# Tuning a minibinder against YhbY

The starting design was a 74-residue helical minibinder modelled against YhbY, a bacterial RNA-binding protein involved in ribosome assembly.

Target sequence: MAELTGAQRKYLRGMAHYLKPVVQVGKNGLTDAVVESIDEALDIHELIKVRISDPGGQKRELSHEIADRTGSAWVGMVGFVLTLYRQQADPEKRTIELPG

Starting design: DELEELKEIVNEKGPKNKEKRKKFLRIVDKFRKEGEKKGLSKEQIFDELSAKYGVYFTNAVILLMFKYKKALNQ

Computed backbone of the complex, before any changes:
């Protein structure tokens, strides 16, 4: 995934403001089933929120692992809620147009 | 039924022409105004929509509203 510009990241954060988390990463961490769920959600909406349940303070490392394993861009994280973006490969299914 | 029309637009991944875009925006504006009559905030309106119709549907509506710069952002 090409790196997002600052303007693009800001645009995506604004768009994501009212979005609800669609996937939760629990105590068992980033299992294959969780990765699949995130992958499917990104294919549907391109921009999603993921809730991370990690009281051990490793949530930031995990957030980047999630982005890496799903091939998505790390947009931002507020508390335990991670925002991810991945452009749909099929142009006909794309719903988000980035500025610039 | 306005809800069915909104669901159809979501299933098509957004309004495909200017008439469907106007219809989408009108329906969303009506839901917003109904929520405001109850004294709900924007966040509470989306919470209510999510509880009734699911998170994926609600997020789809939010993304489309942002794309067309509409009613709930005024």
């Amino acid at each position: 995934m090409a790196e997002l510009t600052g303007a693009q990241r800001k645009y995506l954060r604004g768009m994501a403001h009212y979005l609800k988390p669609v996937v939760q990463v629990g105590k068992n961490g980033l299992t294959d089933a969780v990765v699949e769920s995130i992958d499917e959600a990104l294919d549907i909406h391109e921009l999603i929120k993921v809730r991370i349940s990690d009281p051990g303070g490793q949530k930031r490392e995990l957030s980047h692992e999630i982005a890496d394993r799903t091939g998505s861009a790390w947009v931002g994280m507020v508390g335990f809620v991670l925002t991810l973006y991945r452009q749909q490969a099929d142009p006909e299914k794309r719903t988000i147009e980035l500025p610039g | 039924d306005e809800l069915e029309e909104l669901k159809e637009i979501v299933n098509e991944k957004g309004p495909k022409n200017k008439e469907k875009r106007k219809k989408f925006l009108r329906i969303v504006d009506k839901f917003r105004k109904e929520g405001e009559k109850k004294g709900l905030s924007k966040e509470q309106i989306f919470d209510e929509l999510s509880a009734k119709y699911g998170v994926y549907f609600t997020n789809a509506v939010i993304l489309l509203m942002f794309k067309y710069k509409k009613a709930l952002n005024q």

Binder helix 4 supplied most of the interface. Its Y56 lay against target V22, A41, I44 and H45, its N59 hydrogen-bonded to the backbone of target K20, and its I62, L63 and F66 together covered target Y11, G14, M15, Y18 and L19. From helix 3, K42 and F46 met target Y18, while D47 formed a salt bridge with target K20.

All structures and binding effects described here were computed, not measured. Each step altered the parent sequence, meaning the best design up to that point.

## Step 1

K13R/E43K/A60S/F66H gave stronger predicted binding than the starting design. Binder S60 hydrogen-bonded to target H45, which alanine had only brushed, and R13 moved the loop's contact from target T95 to K93. However, H66 kept only target M15 from phenylalanine's patch, and K43 put a positive charge near target K20. The hydrogen bond may have helped, but no change was tested alone. All four were carried forward.

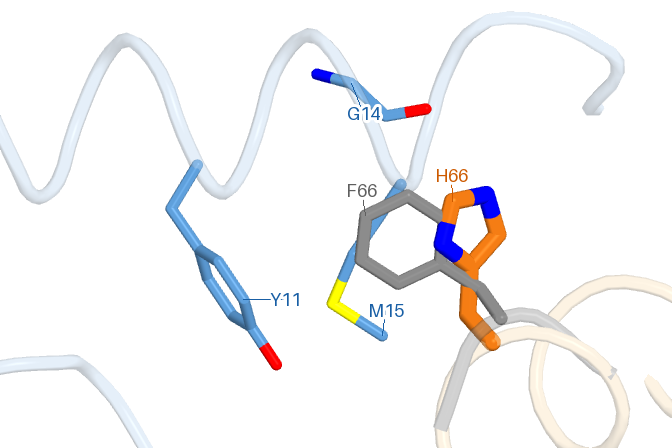
F66H beside target Y11, G14 and M15, with the old side chain gray, the new one orange and target residues blue. Only one of the repeated predictions is pictured each time, with dashes for its possible hydrogen bonds; the discussion ignores those that don't recur across predictions.

## Step 2

For Y56E/N59K, the predicted outcome was a large loss of affinity. No reliable pose emerged. Glutamate replaced the ring lying against target V22, A41, I44 and H45, and lysine removed the amide bonded to the target K20 backbone. Either loss could have been responsible, and the parent stayed.

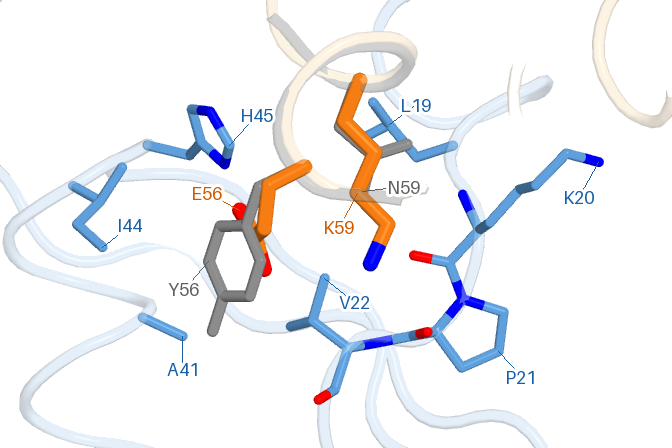
Y56E/N59K laid onto the earlier pose, near target L19, K20, V22, I44 and H45.

## Step 3

In silico, the affinity of R13K/L63K declined relative to the parent. Binder K63 still reached target L19 and bonded to the target H45 backbone, but S60 lost its hydrogen bond, and K13 only grazed target K93. A charge probably suited the largely nonpolar surroundings of position 63 poorly. Neither change was kept.

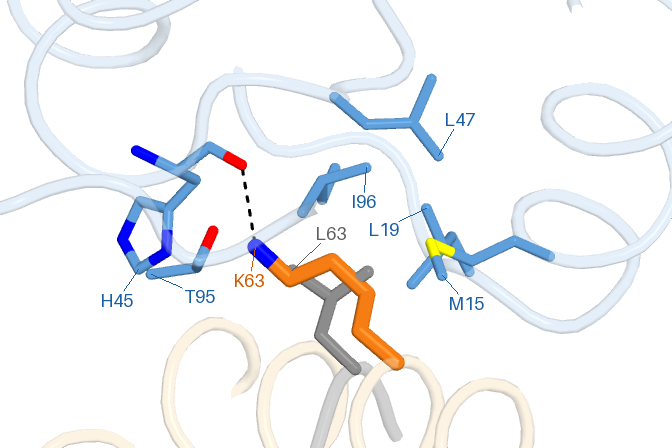
L63K among target M15, L19, H45 and L47.

## Step 4

The S50A/N59F variant was dropped, with much weaker predicted binding. It could not be placed with confidence. Binder S50 had rested against target K20, and N59 had bonded to that residue's backbone, something a phenylalanine side chain cannot do.

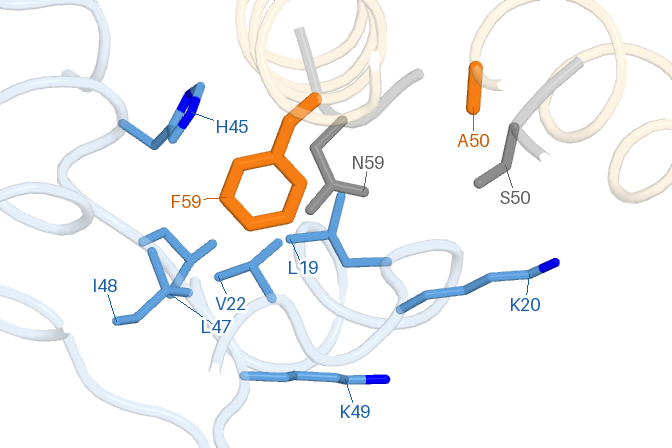
S50A/N59F near target L19, K20, V22 and H45.

## Step 5

Introducing N59Y/S60D greatly impaired predicted binding. Yet binder Y59 spread across target L19, K20, V22, H45 and I48 and bonded to the backbone of target K20 and K49, while D60 still bonded to target H45. Binder S50 and Y56 lost contact with target K20 and I44, respectively, suggesting that the ring displaced its neighbors. The parent was retained.

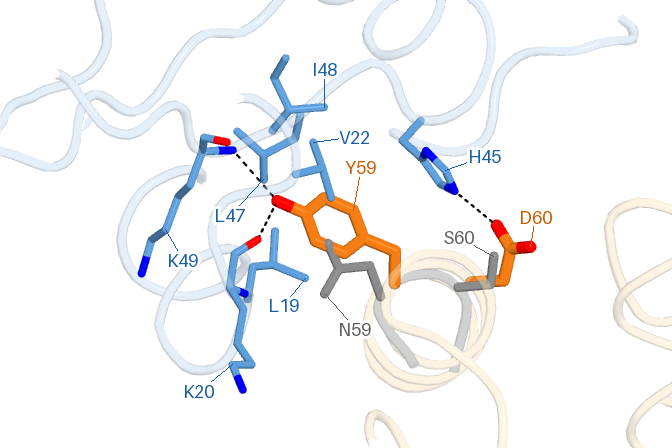
N59Y/S60D with target L19, K20, V22, H45, I48 and K49.

## Step 6

Computationally, I62L/K67S bound less favorably than the parent. Binder L62 met target Y18 and L19 as isoleucine had, and S67 gained a hydrogen bond to the target T95 backbone. Binder F46, however, left target Y18. Leucine's different branching may have disturbed the fit there, though the contacts gave no clear explanation. Both changes were discarded.

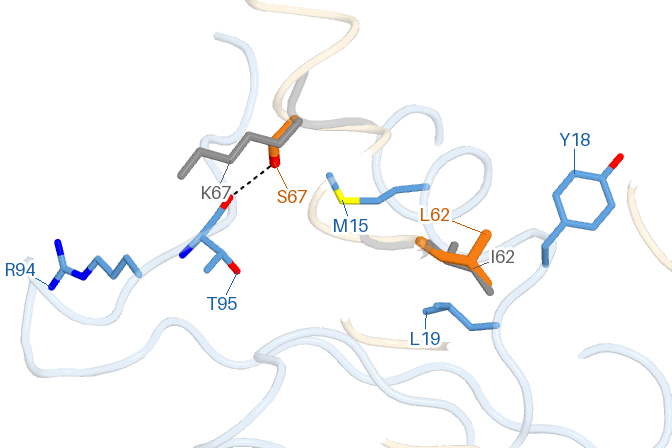
I62L/K67S with target M15, Y18, L19, R94 and T95.

## Step 7

Against the parent, F46T/S60V was far weaker in predicted affinity. Binder T46 no longer reached target Y18, and V60, lacking a hydroxyl, only skimmed target H45. The loss of the aromatic contact, the hydrogen bond or both probably mattered, and the variant was set aside.

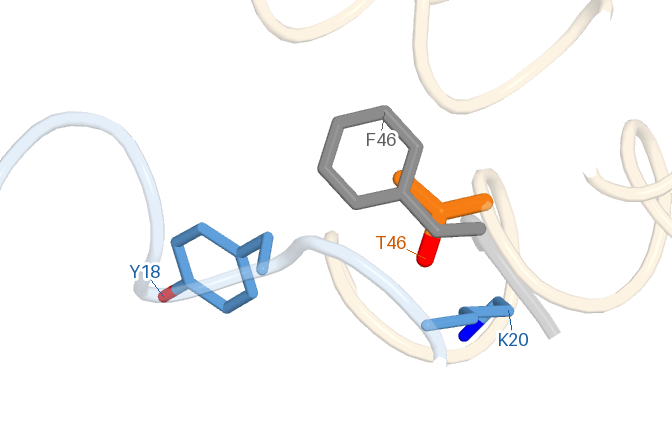
F46T near target Y18 and K20.

## Step 8

For R21M/V55P, the prediction was a gain of affinity. Binder P55 touched target V22 as well as K20. Binder T58 and N59 also settled against target K20, and K43 no longer crowded its charge. Proline often suits the start of a helix and may have seated helix 4 better. Position 21 made no lasting target contact, although an indirect effect remained possible. This variant became the parent.

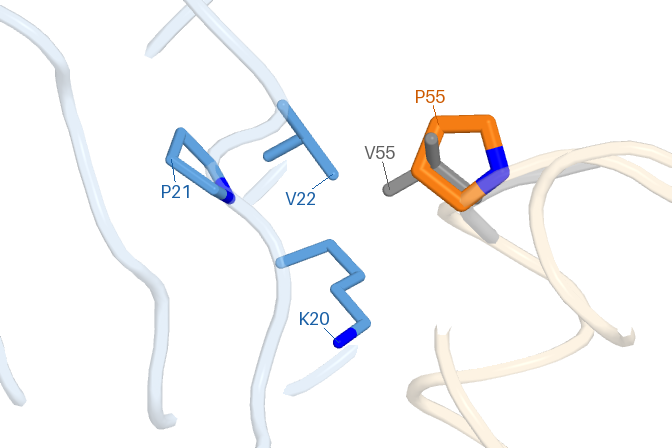
V55P beside target K20, P21 and V22.

## Step 9

In silico, the affinity of K23R/S50A was on par with the parent. Binder position 23 stayed off the interface, and A50 met target K20 as serine had. The hydroxyl thus seemed dispensable, pointing to N59F as the likelier cause in step 4. The parent was unchanged.

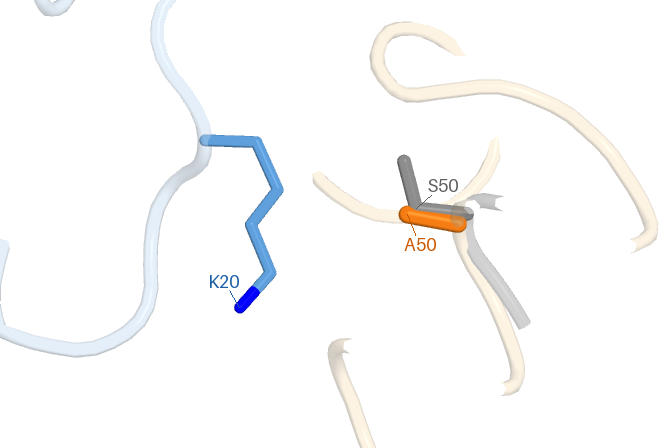
S50A beside target K20.

## Step 10

The R13K/I62Y variant was rejected, being predicted to bind far worse. Binder residue 13 was marginal before and after. Binder Y62 still contacted target Y18 and L19, but F46 lost target Y18, and T58 and N59 no longer nestled against target K20. The larger ring plausibly pushed these neighbors out of place.

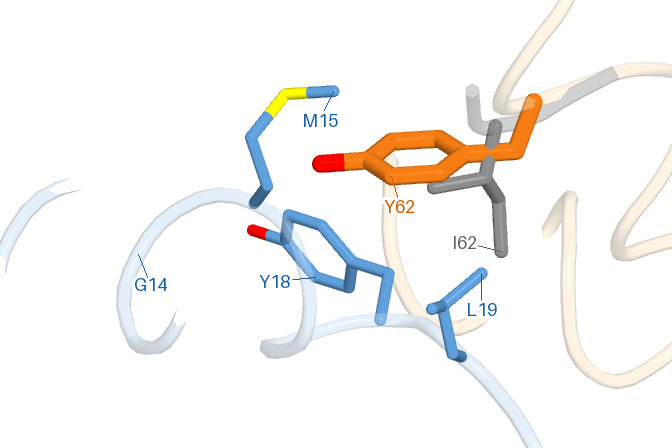
I62Y with target G14, M15, Y18 and L19.

## Step 11

In this binder, K42Q/K43Q/D47K/L63P severely impaired predicted binding. No dependable pose was found. The glutamines replaced lysines lying against target Y18, D47K turned a salt-bridge partner of target K20 into a like charge, and proline in the middle of helix 4 risked kinking it. These effects could not be separated, and none of the changes was kept.

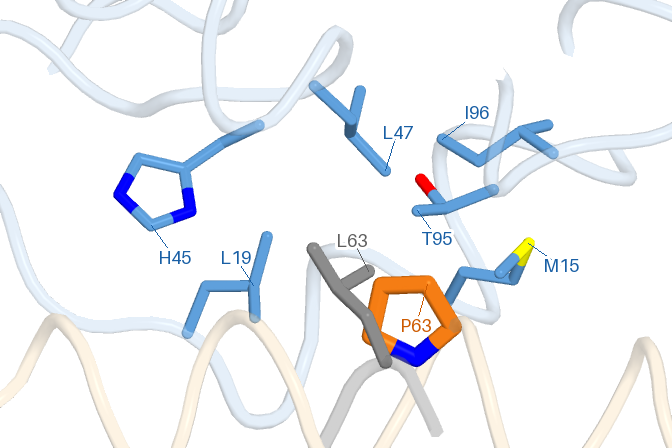
L63P near target M15, L19, H45 and L47.

## Step 12

Computationally, I62F/H66F bound far less favorably than the parent. Binder F62 kept target Y18 and L19, and F66 kept target M15. As in step 10, though, binder T58 and N59 lost their close fit against target K20. That repetition implicated the ring at position 62, and the parent stood.

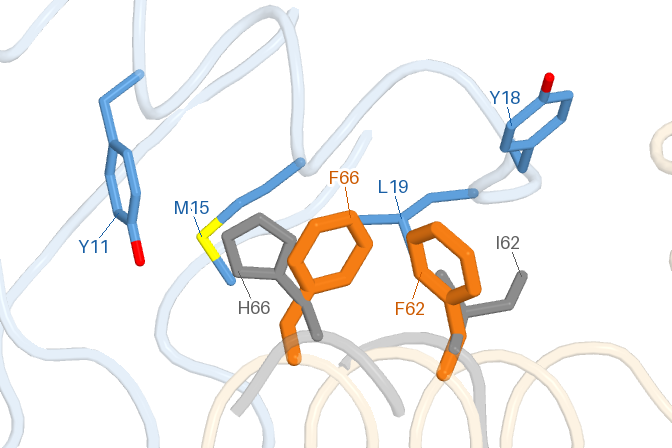
I62F/H66F with target Y11, M15, Y18 and L19.

## Step 13

K42R/D47S was weaker than the parent in predicted binding. Binder R42 preserved the contact with target Y18, but S47 offered target K20 a neutral hydrogen bond in place of a salt bridge, and P55 and T58 lost touch with that lysine. The missing charge was the likelier cause. The pair was not adopted.

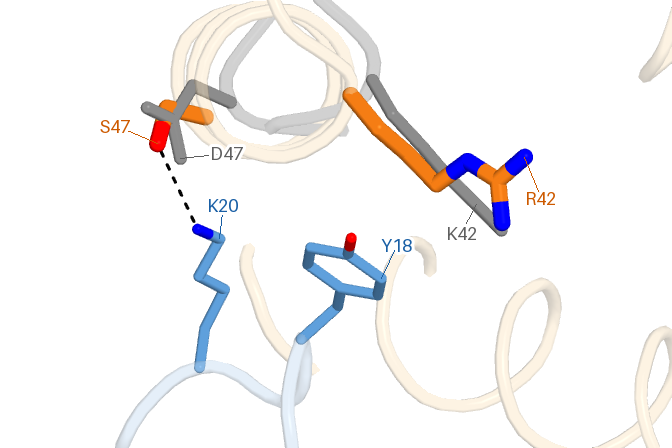
K42R/D47S beside target Y18 and K20.

## Step 14

For R13M/F46Y/N59D/L63N, the predicted outcome was a steep loss of affinity. The binder took a different pose, in which none of the new residues held steady contact with the target. Charge at 59 and polarity at 63 may have undermined helix 4's hold on target L19 and K20. The parent remained.

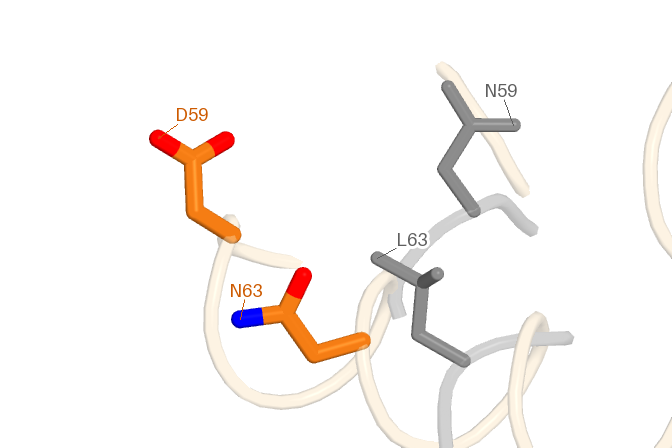
N59D/L63N with the old binder laid onto the new pose and no target residue close enough to draw.

## Step 15

In silico, the affinity of R13L/Y56E/N59Y/L63Y fell far below the parent's. Its placement was uncertain. The binder had lost the Y56 ring and gained bulky rings at 59 and 63, both facing target L19, so several causes were plausible. It was discarded.

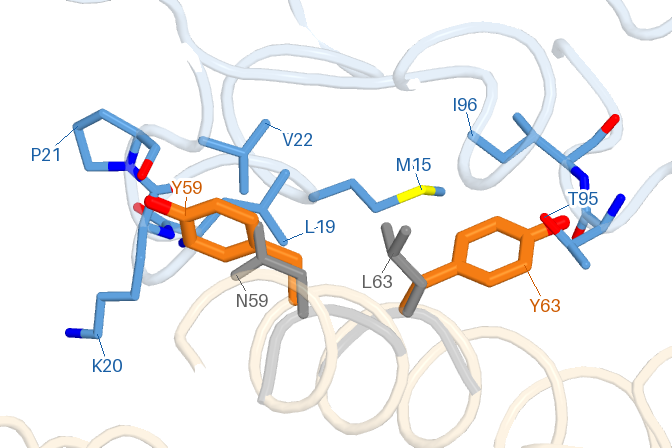
N59Y/L63Y laid onto the earlier pose, near target M15, L19, K20 and V22.

## Step 16

The Q44E/Y53E variant was kept as the new parent, with better predicted binding. Neither helix 3 position had persistent target contact before or after, so the contacts did not explain the gain. Added negative charge may have complemented the basic residues of the target or stabilized the binder itself.

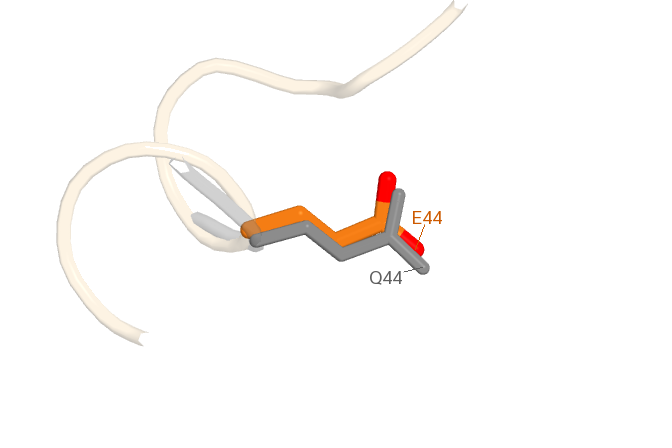
Q44E, with no target residue close enough to draw.

## Step 17

When introduced, S60K/L63W sharply impaired predicted binding. The variant had no trustworthy pose. Lysine replaced the small hydroxyl bonded to target H45, and tryptophan was probably too large for leucine's place among target M15, L19 and H45. Neither was carried forward.

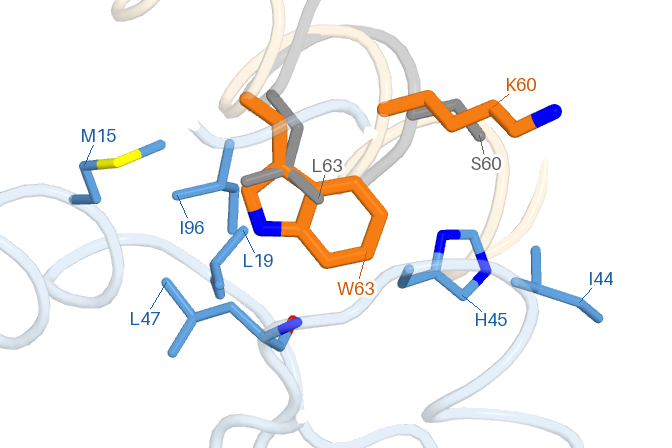
S60K/L63W near target M15, L19, I44 and H45.

## Step 18

Computationally, L63F/L64V bound much less favorably than the parent. Binder F63 kept leucine's partners and added target L47, while position 64 stayed off the interface. Further along, binder K67 lost target R94 and T95, and K70 lost its salt bridge to target E97. The ring may have levered the helix end away, although valine's poor helix propensity could have contributed. The variant was rejected.

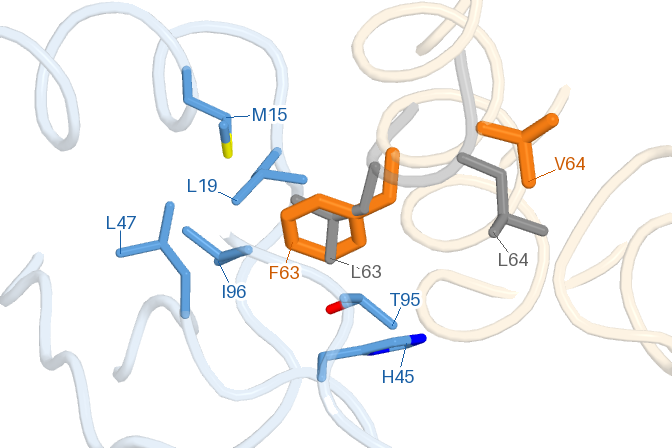
L63F/L64V near target M15, L19, H45, L47 and T95.

## The final design

The best design came from step 16 and carried K13R/R21M/E43K/Q44E/Y53E/V55P/A60S/F66H. It was predicted to bind far better than the starting design, with a confidently modelled interface.

Final sequence: DELEELKEIVNERGPKNKEKMKKFLRIVDKFRKEGEKKGLSKKEIFDELSAKEGPYFTNSVILLMHKYKKALNQ

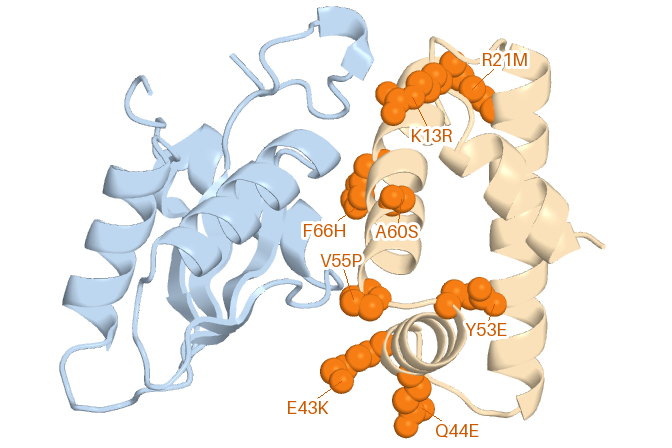
The final complex, with the target pale blue, the binder pale orange and side chains differing from the start as orange spheres.

## What the target wants

Because changes always came in groups, preferences at single positions remained inferences. On binder helix 4, the predictions favored an aromatic Y56 against target V22, A41, I44 and H45, a compact, neutral N59 bonded to the target K20 backbone, and a small, polar S60 for target H45. Medium aliphatic side chains, I62 and L63, suited the patch formed by target M15, Y18 and L19.

Around this core, they favored binder F46 against target Y18, an acidic D47 opposite target K20, and P55 beside target K20 and V22. Binder K67 and K70 extended the interface to target R94, T95 and E97, while position 50 accepted serine or alanine.

The predictions disfavored variants with rings at binder positions 59, 62 or 63, even when those rings added contacts. They also disfavored variants with glutamate at 56, charge at 59, a polar residue or proline at 63, or no acid at 47.